Side-chain replacements in a minibinder against a putative AbaA-like regulatory protein

The target was a putative AbaA-like regulatory protein from Actinokineospora.

Target sequence: MVDGPDEPGADGGPAMAEVVLGVEAPGVPPASDLRRELTRRLADLGPDRLDVLHLVCGEFLANAREHGGGVRGVRVGRTAQPDVLRVEVDDHSPVLPVVMPKDIEAVTGRGMFLVESLSLAWGATPAHEGKTVWAAVPCDPIPPRPVPTDAQSGAQSAG

Starting minibinder: SPRPRRRRLISAIAAWMRGESDMDPETIDEFLKELNREQREQRREFRERMRREAREERRGRRRR

Here is the predicted structure of the unmutated complex.
Amino acid sequence: MVDGPDEPGADGGPAMAEVVLGVEAPGVPPASDLRRELTRRLADLGPDRLDVLHLVCGEFLANAREHGGGVRGVRVGRTAQPDVLRVEVDDHSPVLPVVMPKDIEAVTGRGMFLVESLSLAWGATPAHEGKTVWAAVPCDPIPPRPVPTDAQSGAQSAG
Amino acid sequence: SPRPRRRRLISAIAAWMRGESDMDPETIDEFLKELNREQREQRREFRERMRREAREERRGRRRR
């Protein structure tokens, strides 16, 4: 059998090859608890690689609560690309999200502009009970700082 | 070097979302636009990888 059970990109994004965390209502915890649990389960990546994941998860959860009638479920997983994670959030609304180009004033409202800016890809799929929004988020390694020979952070800040 | 700048942009946005930064909305928007520009090539490469993997799966199944 070639490759795996799911074809990549069935909804336009990478398949979730390994579920790292999956919870369904009423067991969906607050965002801070989700962040802590994801950090624990993805400890091999280190916390420096998880900021985008946490930001996108938080935005999806806020959208589901504020505009989607509540959160039905959350799934986060690894993809076949080791530097890419997939986030899925289910809510109760069949209304698909819209990204408003050039909506500068909506930045403080955090809409889908933040998700689009941080993600490699994202989308939404209708479901019988609402919709699933998903994103492919980078978790690229950040190179270690160069060996500190004679350089110290902020040593030349007198300017 | 784009990698240290990308990390700084992401860290600043994360701090702002946690309420740990007093940056104004226009500054955050500029950071997001800059991050989006820096990710454009990565998005293109990601999409090409997705198409390539899909083609390879189709070819593998034809051998059957």
């Amino acid at each position: 059998m070639v490759d795996g059970p799911d074809e990549p990109g069935a909804d336009g994004g990478p398949a979730m090859a390994e579920v790292v965390l999956g919870v369904e209502a009423p067991g969906v915890p607050p965002a801070s608890d989700l962040r802590r649990e994801l950090t624990r389960r993805l400890a091999d990546l280190g916390p420096d690689r998880l900021d985008v994941l946490h930001l996108v998860c938080g935005e999806f959860l806020a959208n589901a609560r504020e505009h989607g009638g509540g959160v039905r479920g959350v799934r986060v997983g690894r993809t076949a690309q080791p530097d890419v994670l997939r986030v899925e959030v289910d809510d109760h609304s069949p209304v698909l999200p819209v990204v408003m180009p050039k909506d500068i004033e909506a930045v403080t409202g955090r809409g889908m502009f933040l998700v689009e800016s941080l993600s490699l890809a994202w989308g939404a799929t209708p479901a019988h009970e609402g919709k699933t929004v998903w994103a492919a988020v980078p978790c690229d390694p950040i190179p270690p700082r160069p060996v500190p020979t004679d350089a110290q952070s902020g040593a030349q800040s007198a300017g | 070097s784009p990698r240290p700048r990308r990390r700084r942009l992401i860290s600043a946005i994360a701090a702002w979302m946690r309420g740990e930064s007093d940056m104004d909305p226009e500054t955050i928007d500029e950071f997001l636009k800059e991050l989006n520009r820096e990710q454009r090539e990565q998005r293109r490469e990601f999409r090409e990888r997705m198409r390539r993997e899909a083609r390879e799966e189709r070819r593998g199944r034809r051998r059957r």

All structures and binding outcomes described here were predicted from models of the complex, and none was measured.

The first design carried Q42R. In the binder's second helix, Q42 lay against target L120 and hydrogen-bonded to target D140. The replacement was predicted to be helpful, and the design became the current lead. R42 kept the L120 contact and formed a salt bridge with D140, suggesting that a positive charge suited this acidic neighbor better than a neutral amide.

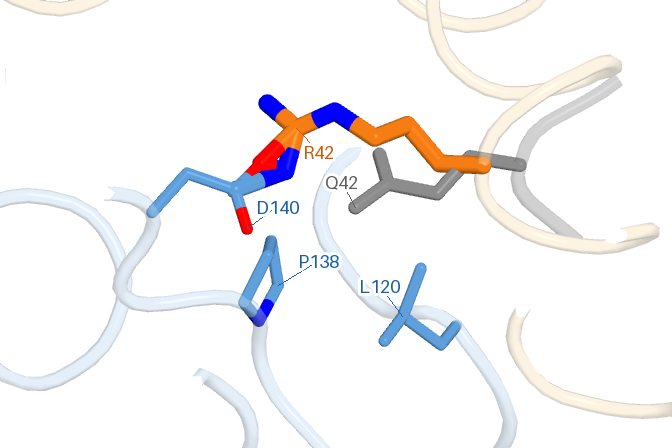
Q42R beside target L120, P138 and D140, with the old side chain in gray, the new one in orange and target residues in blue. Each close-up shows one of several predicted models, with close polar atoms joined by dashes; the text counts only contacts that most of the models share.

R3K+R43L came next. Binder R3, in the N-terminal loop, touched target P143, while R43, in the second helix, rested on target L120 and hydrogen-bonded to the backbone of E116, S117 and S119. The pair was expected to hurt severely and was dropped. No reliable binding pose emerged. Leucine's side chain cannot form hydrogen bonds, making R43L the likelier cause, although it was not tested alone.

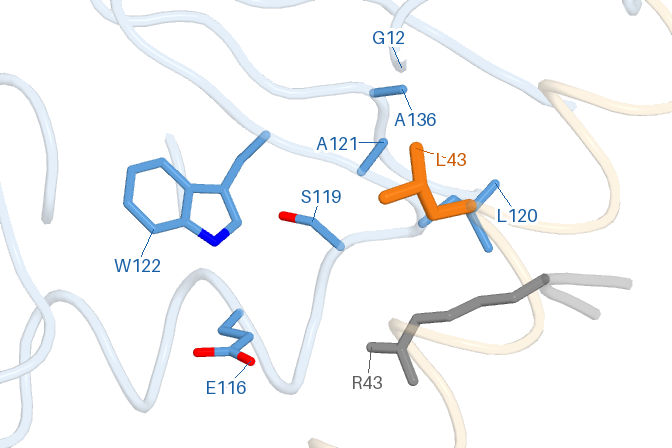
R43L laid onto the earlier pose, with target G12, E116, S119, L120, A121, W122 and A136.

In M17K+Q39N, both helices were altered. M17, in the first, contacted target L55, E59 and L114, and Q39, in the second, hydrogen-bonded to the backbone of target L118. This combination was predicted to be helpful and became the current lead. The pose shifted, and K17 formed a salt bridge with E59 while remaining against L55. N39 touched target S117 and L118 and bonded to the backbone of E116, S117 and S119, as binder R43 released its bonds to E116 and S117. The shorter amide may have fitted this backbone better, but the two contributions could not be separated.

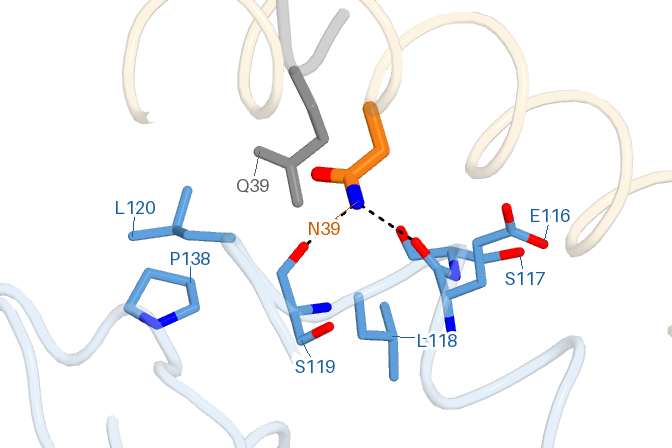
Q39N with target E116, S117, L118, S119, L120 and P138.

R40Q+F46Y changed two residues of the second helix. R40 had no persistent target contact, whereas F46 sat among target P14, L120, A121 and A136. The prediction was that the pair would be harmless, and the current lead was kept. Q40 remained free, and Y46 retained only L120, while binder E53 gained a hydrogen bond to target Q81. The added hydroxyl may have suited this nonpolar patch poorly, with gains elsewhere compensating.

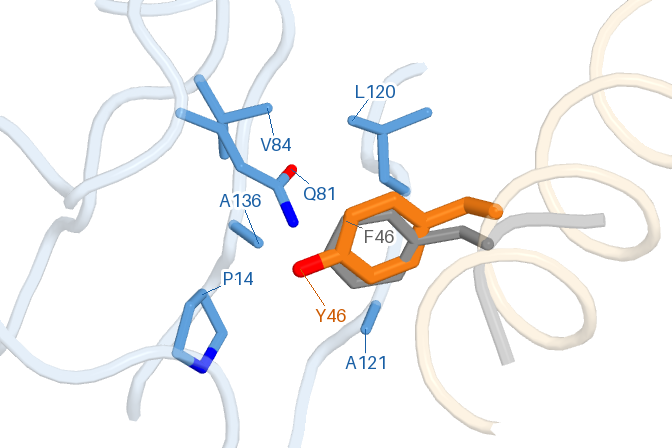
F46Y with target P14, Q81, V84, L120, A121 and A136.

The design R6I+F31V replaced R6, a first-helix residue that grazed target S117, L118 and P138, and F31, a second-helix residue lying against target A158. Together the replacements were expected to hurt, and neither was retained. Both new side chains lacked lasting target contacts, and in the shifted pose binder N39 lost its backbone bond to E116 and its contact with S117. The shorter side chains may have withdrawn peripheral support, though which mattered was unclear.

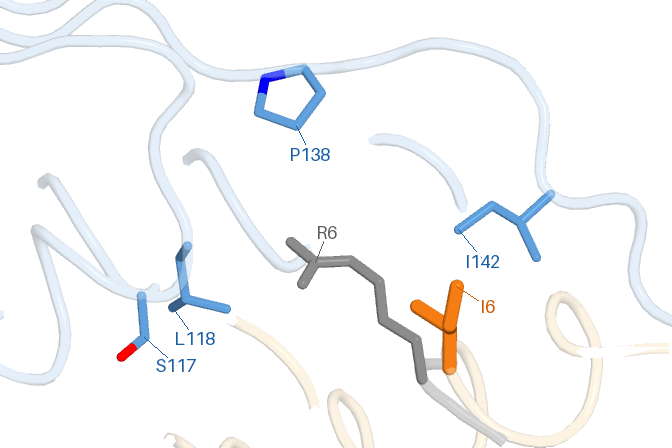
R6I with target S117, L118, P138 and I142.

L35Y was made alone, at a second-helix position where leucine only brushed target S117 and L118. It was predicted to be very harmful and was discarded. Y35 pressed more closely on both residues, but the binder moved, separating its I10 from target L118 and its N36 from target F113 and S117. The larger ring probably found too little room and gained its contacts at the expense of others.

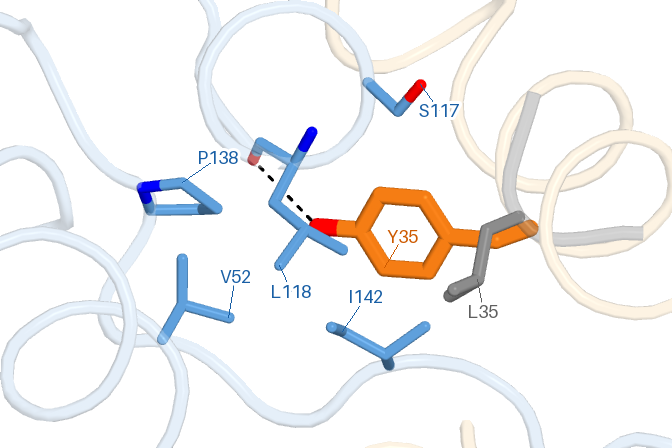
L35Y, with the old binder laid onto the new pose, beside target V52, S117, L118, P138 and I142.

K17S returned to the first helix, where lysine lay against target L55 and paired with target E59. The replacement was expected neither to help nor to hurt, so K17 stayed. Serine made only glancing contact with L55 and could not form the salt bridge. That bridge therefore seemed dispensable, which pointed indirectly toward Q39N as the source of the earlier gain.

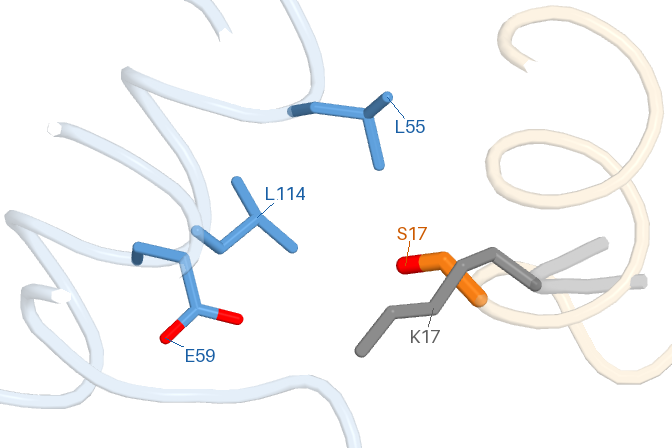
K17S with target L55, E59 and L114.

N36H+R47E concerned the second helix. N36 touched target F113 and hydrogen-bonded to S117, and R47 formed a salt bridge with target D6. This design was predicted to be harmless and was not adopted. H36 lost the hydrogen bond but lay against F113, E116 and S117, while E47 made no stable contact. Broader packing may have offset the lost bond, and the bridge to the target's N-terminal stretch apparently contributed little.

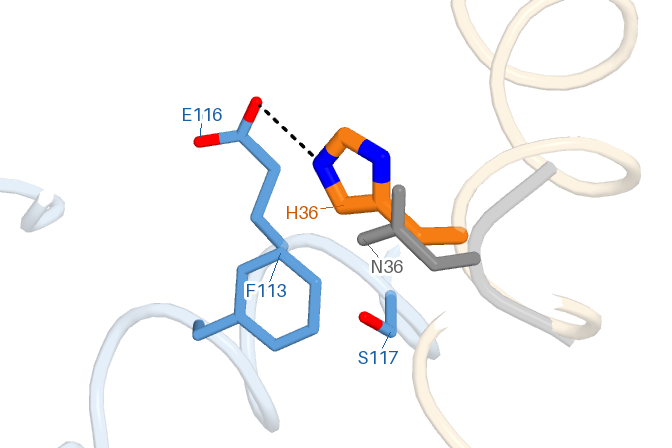
N36H with target F113, E116 and S117.

In L32V+E53I, also on the second helix, the original L32 rested on target F113 and L114, and E53 only skimmed target Q81. The pair was expected to help, and it became the current lead. V32 kept both hydrophobic partners, and I53 remained marginal. The pose shifted, however, bringing binder I10 against target D51 and letting binder S11 hydrogen-bond to it, while binder D29 and R47 lost their salt bridges to target R110 and D6. A smaller residue at position 32 may have let the helices settle differently, but neither replacement was isolated.

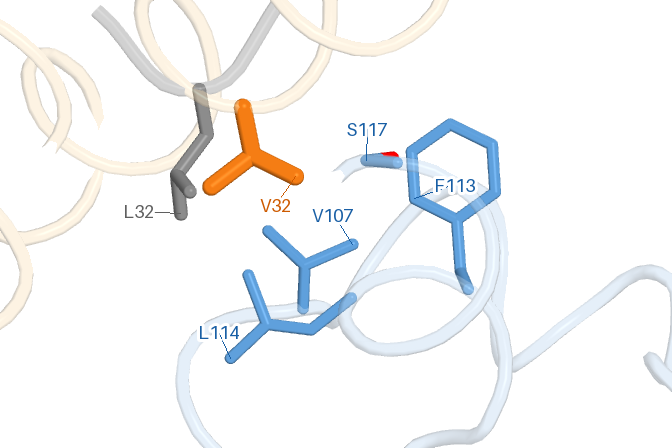
L32V with target V107, F113, L114 and S117.

R55S replaced a residue late in the second helix that had no regular contact with the target. It was predicted to be harmless, and the current lead stood. Serine made no contact either, consistent with a position outside the interface.

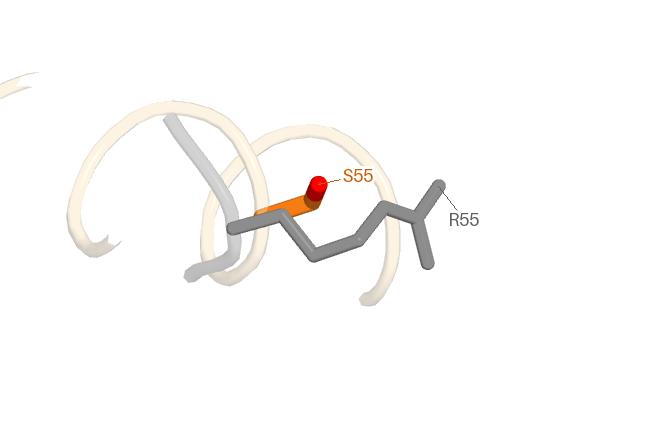
R55S, with no target residue close enough to be drawn.

L35Y+M50T combined two second-helix replacements. L35 lightly touched target S117 and L118, and M50 lay on target P14. The design was expected to hurt badly and was set aside. T50 kept P14 and added a hydrogen bond to target Q81, while Y35 leaned on L118. The pose moved again, and binder I13 and V32 lost target L55 and L114, respectively. Since L35Y alone had behaved similarly, crowding by tyrosine was a sufficient explanation, leaving the effect of M50T unknown.

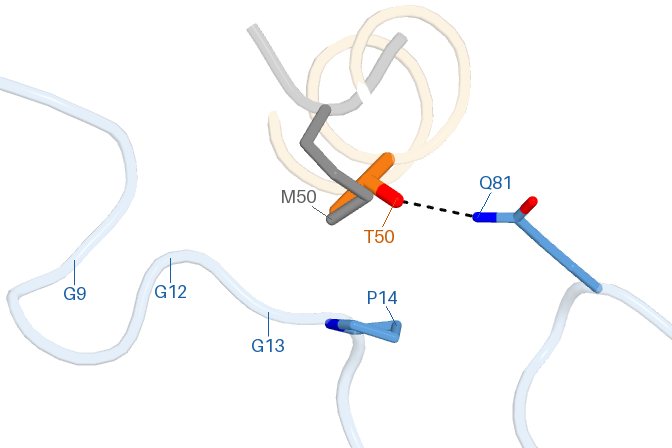
M50T with target G9, G12, G13, P14 and Q81.

I10T+R49L involved both helices. Binder I10, in the first, nestled against target D51, V52 and L118, and binder R49, in the second, hydrogen-bonded to target Q81. The predicted effect was harmful, and the pair was not kept. T10 lost L118, and L49 could no longer bond to Q81. The bonds from binder S11 to target D51 and from N39 to the backbone of E116 also disappeared. Either reduced hydrophobic packing or the lost hydrogen bonds could have been responsible.

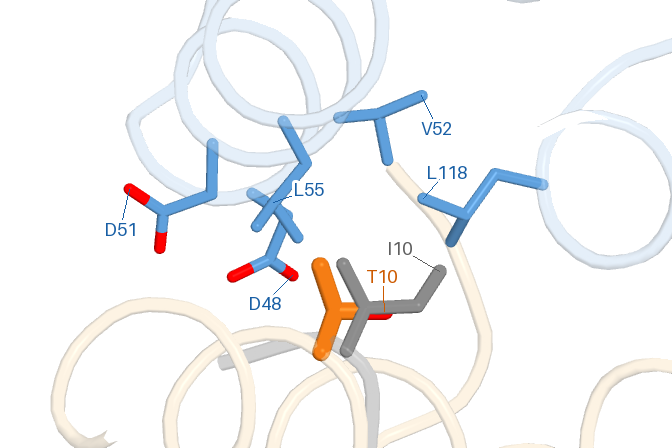
I10T with target D48, D51, V52, L55 and L118.

R7A removed a first-helix arginine that lay close to the like charge of target R49. In the prediction it was harmless, and the current lead was unchanged. A7 touched target D48 and the charge pairing was gone, but so was the bond from binder S11 to target D51. These effects may have cancelled, or both may have been minor.

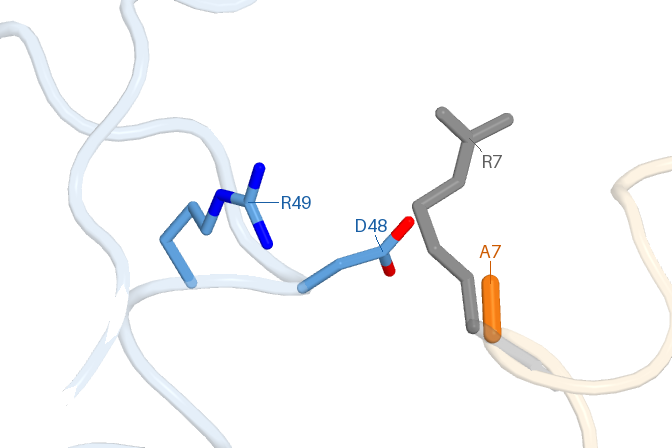
R7A with target D48 and R49.

I10V+A14P altered neighboring turns of the first helix, where I10 contacted target D51, V52 and L118, and A14 contacted D51 and L55. These replacements were predicted to be highly harmful and were dropped. In a shifted pose, V10 touched D51 and L55 instead of reaching V52 and L118, P14 of the binder kept only L55, and binder K17 left L55. Proline lacks the backbone NH needed for helical hydrogen bonding and may have distorted the helix, although the smaller valine could also have contributed.

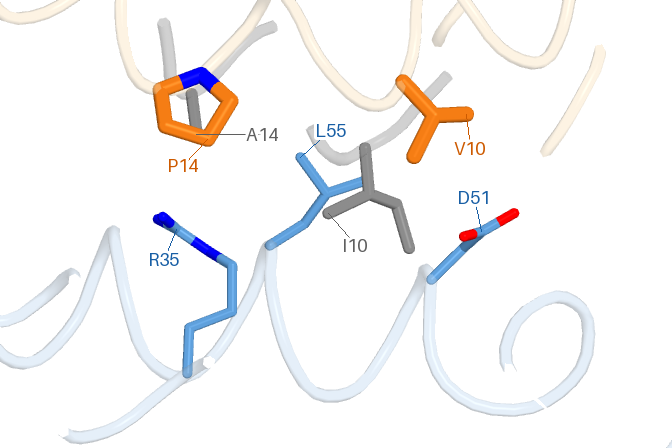
I10V+A14P, with the old binder laid onto the new pose, beside target R35, D51 and L55.

I10T was then made alone, again replacing the isoleucine set against target D51, V52 and L118. It was expected to hurt, and I10 was retained. Threonine kept only D51, and binder N39 lost its backbone bonds to target E116 and S119. A smaller, more polar side chain evidently could not bridge V52 and L118, which could also have accounted for the result with I10T+R49L.

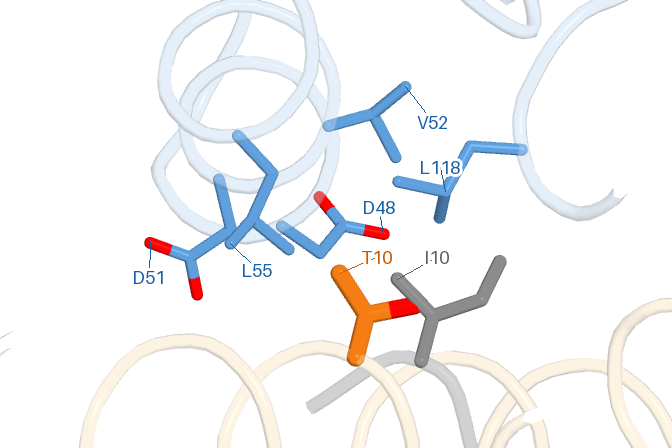
I10T alone, with target D48, D51, V52, L55 and L118.

K33M changed a second-helix lysine that made only faint contact with target I104 and F113. The replacement was predicted to be harmless and was not carried forward. Methionine settled against F113, but this extra nonpolar contact seemed too peripheral to matter.

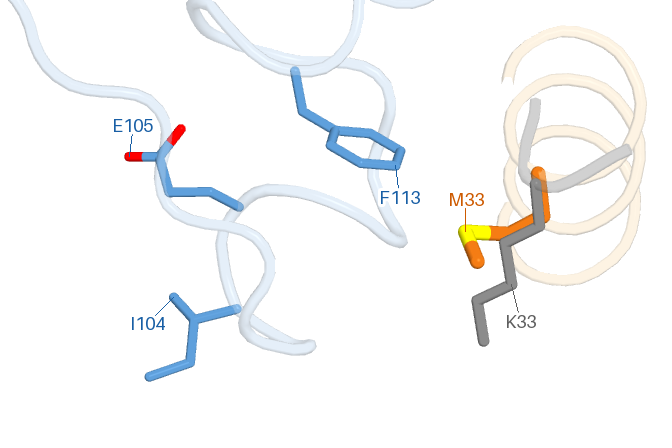
K33M with target I104, E105 and F113.

R3A+R55S replaced arginines in the binder's N-terminal loop and second helix, neither of which maintained contact with the target in the current lead. The pair was expected to be harmless, and the current lead remained. Neither new residue engaged the target. This tolerance at position 3 supported the inference that R43L had caused the loss seen with R3K+R43L.

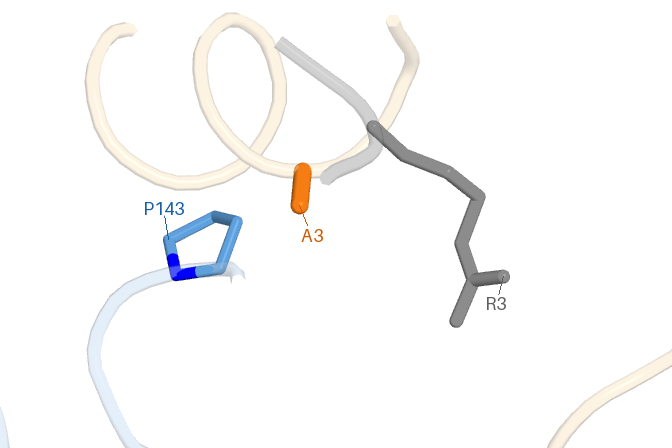
R3A with target P143.

The best design overall carried M17K+L32V+Q39N+Q42R+E53I. It was predicted to bind far better than the starting minibinder, and its interface was modeled with confidence.

Final sequence: SPRPRRRRLISAIAAWKRGESDMDPETIDEFVKELNRENRERRREFRERMRRIAREERRGRRRR

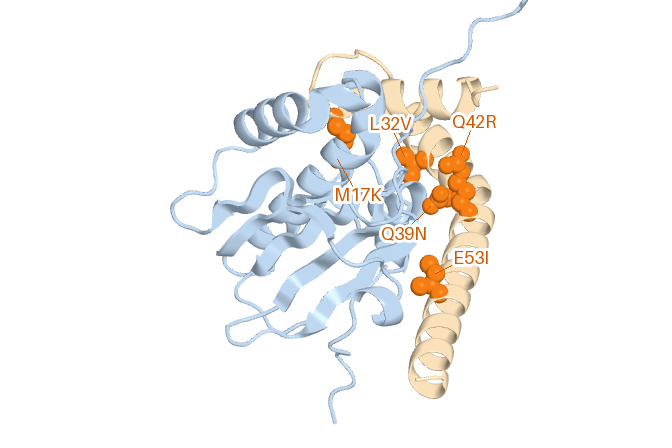
The final complex, with the target in pale blue, the binder in pale orange and side chains that differ from the start as orange spheres.

Taken together, the predictions favored a binder that joined hydrophobic packing to hydrogen bonds with the target's backbone. On the first helix, they favored isoleucine at position 10, reaching target V52 and L118, with I13 and a small, helix-compatible A14 against target L55. On the second, the preferred arrangement placed a compact hydrophobic residue at position 32 against target F113 and L114, and polar N39 and R43 along the backbone of target E116 to S119. An aromatic residue at position 46 covered target L120, with phenylalanine making the fuller contact. Arginine at position 42 was favored when introduced, although its bridge to D140 was not among the final contacts. Binder positions 3, 7, 17, 33 and 55 tolerated the replacements tried in later designs, as did 36 and 47 together. The predictions argued most clearly against tyrosine at position 35 and threonine at position 10 and, on the evidence of paired replacements only, against leucine at 43, proline at 14 and the combination R6I+F31V.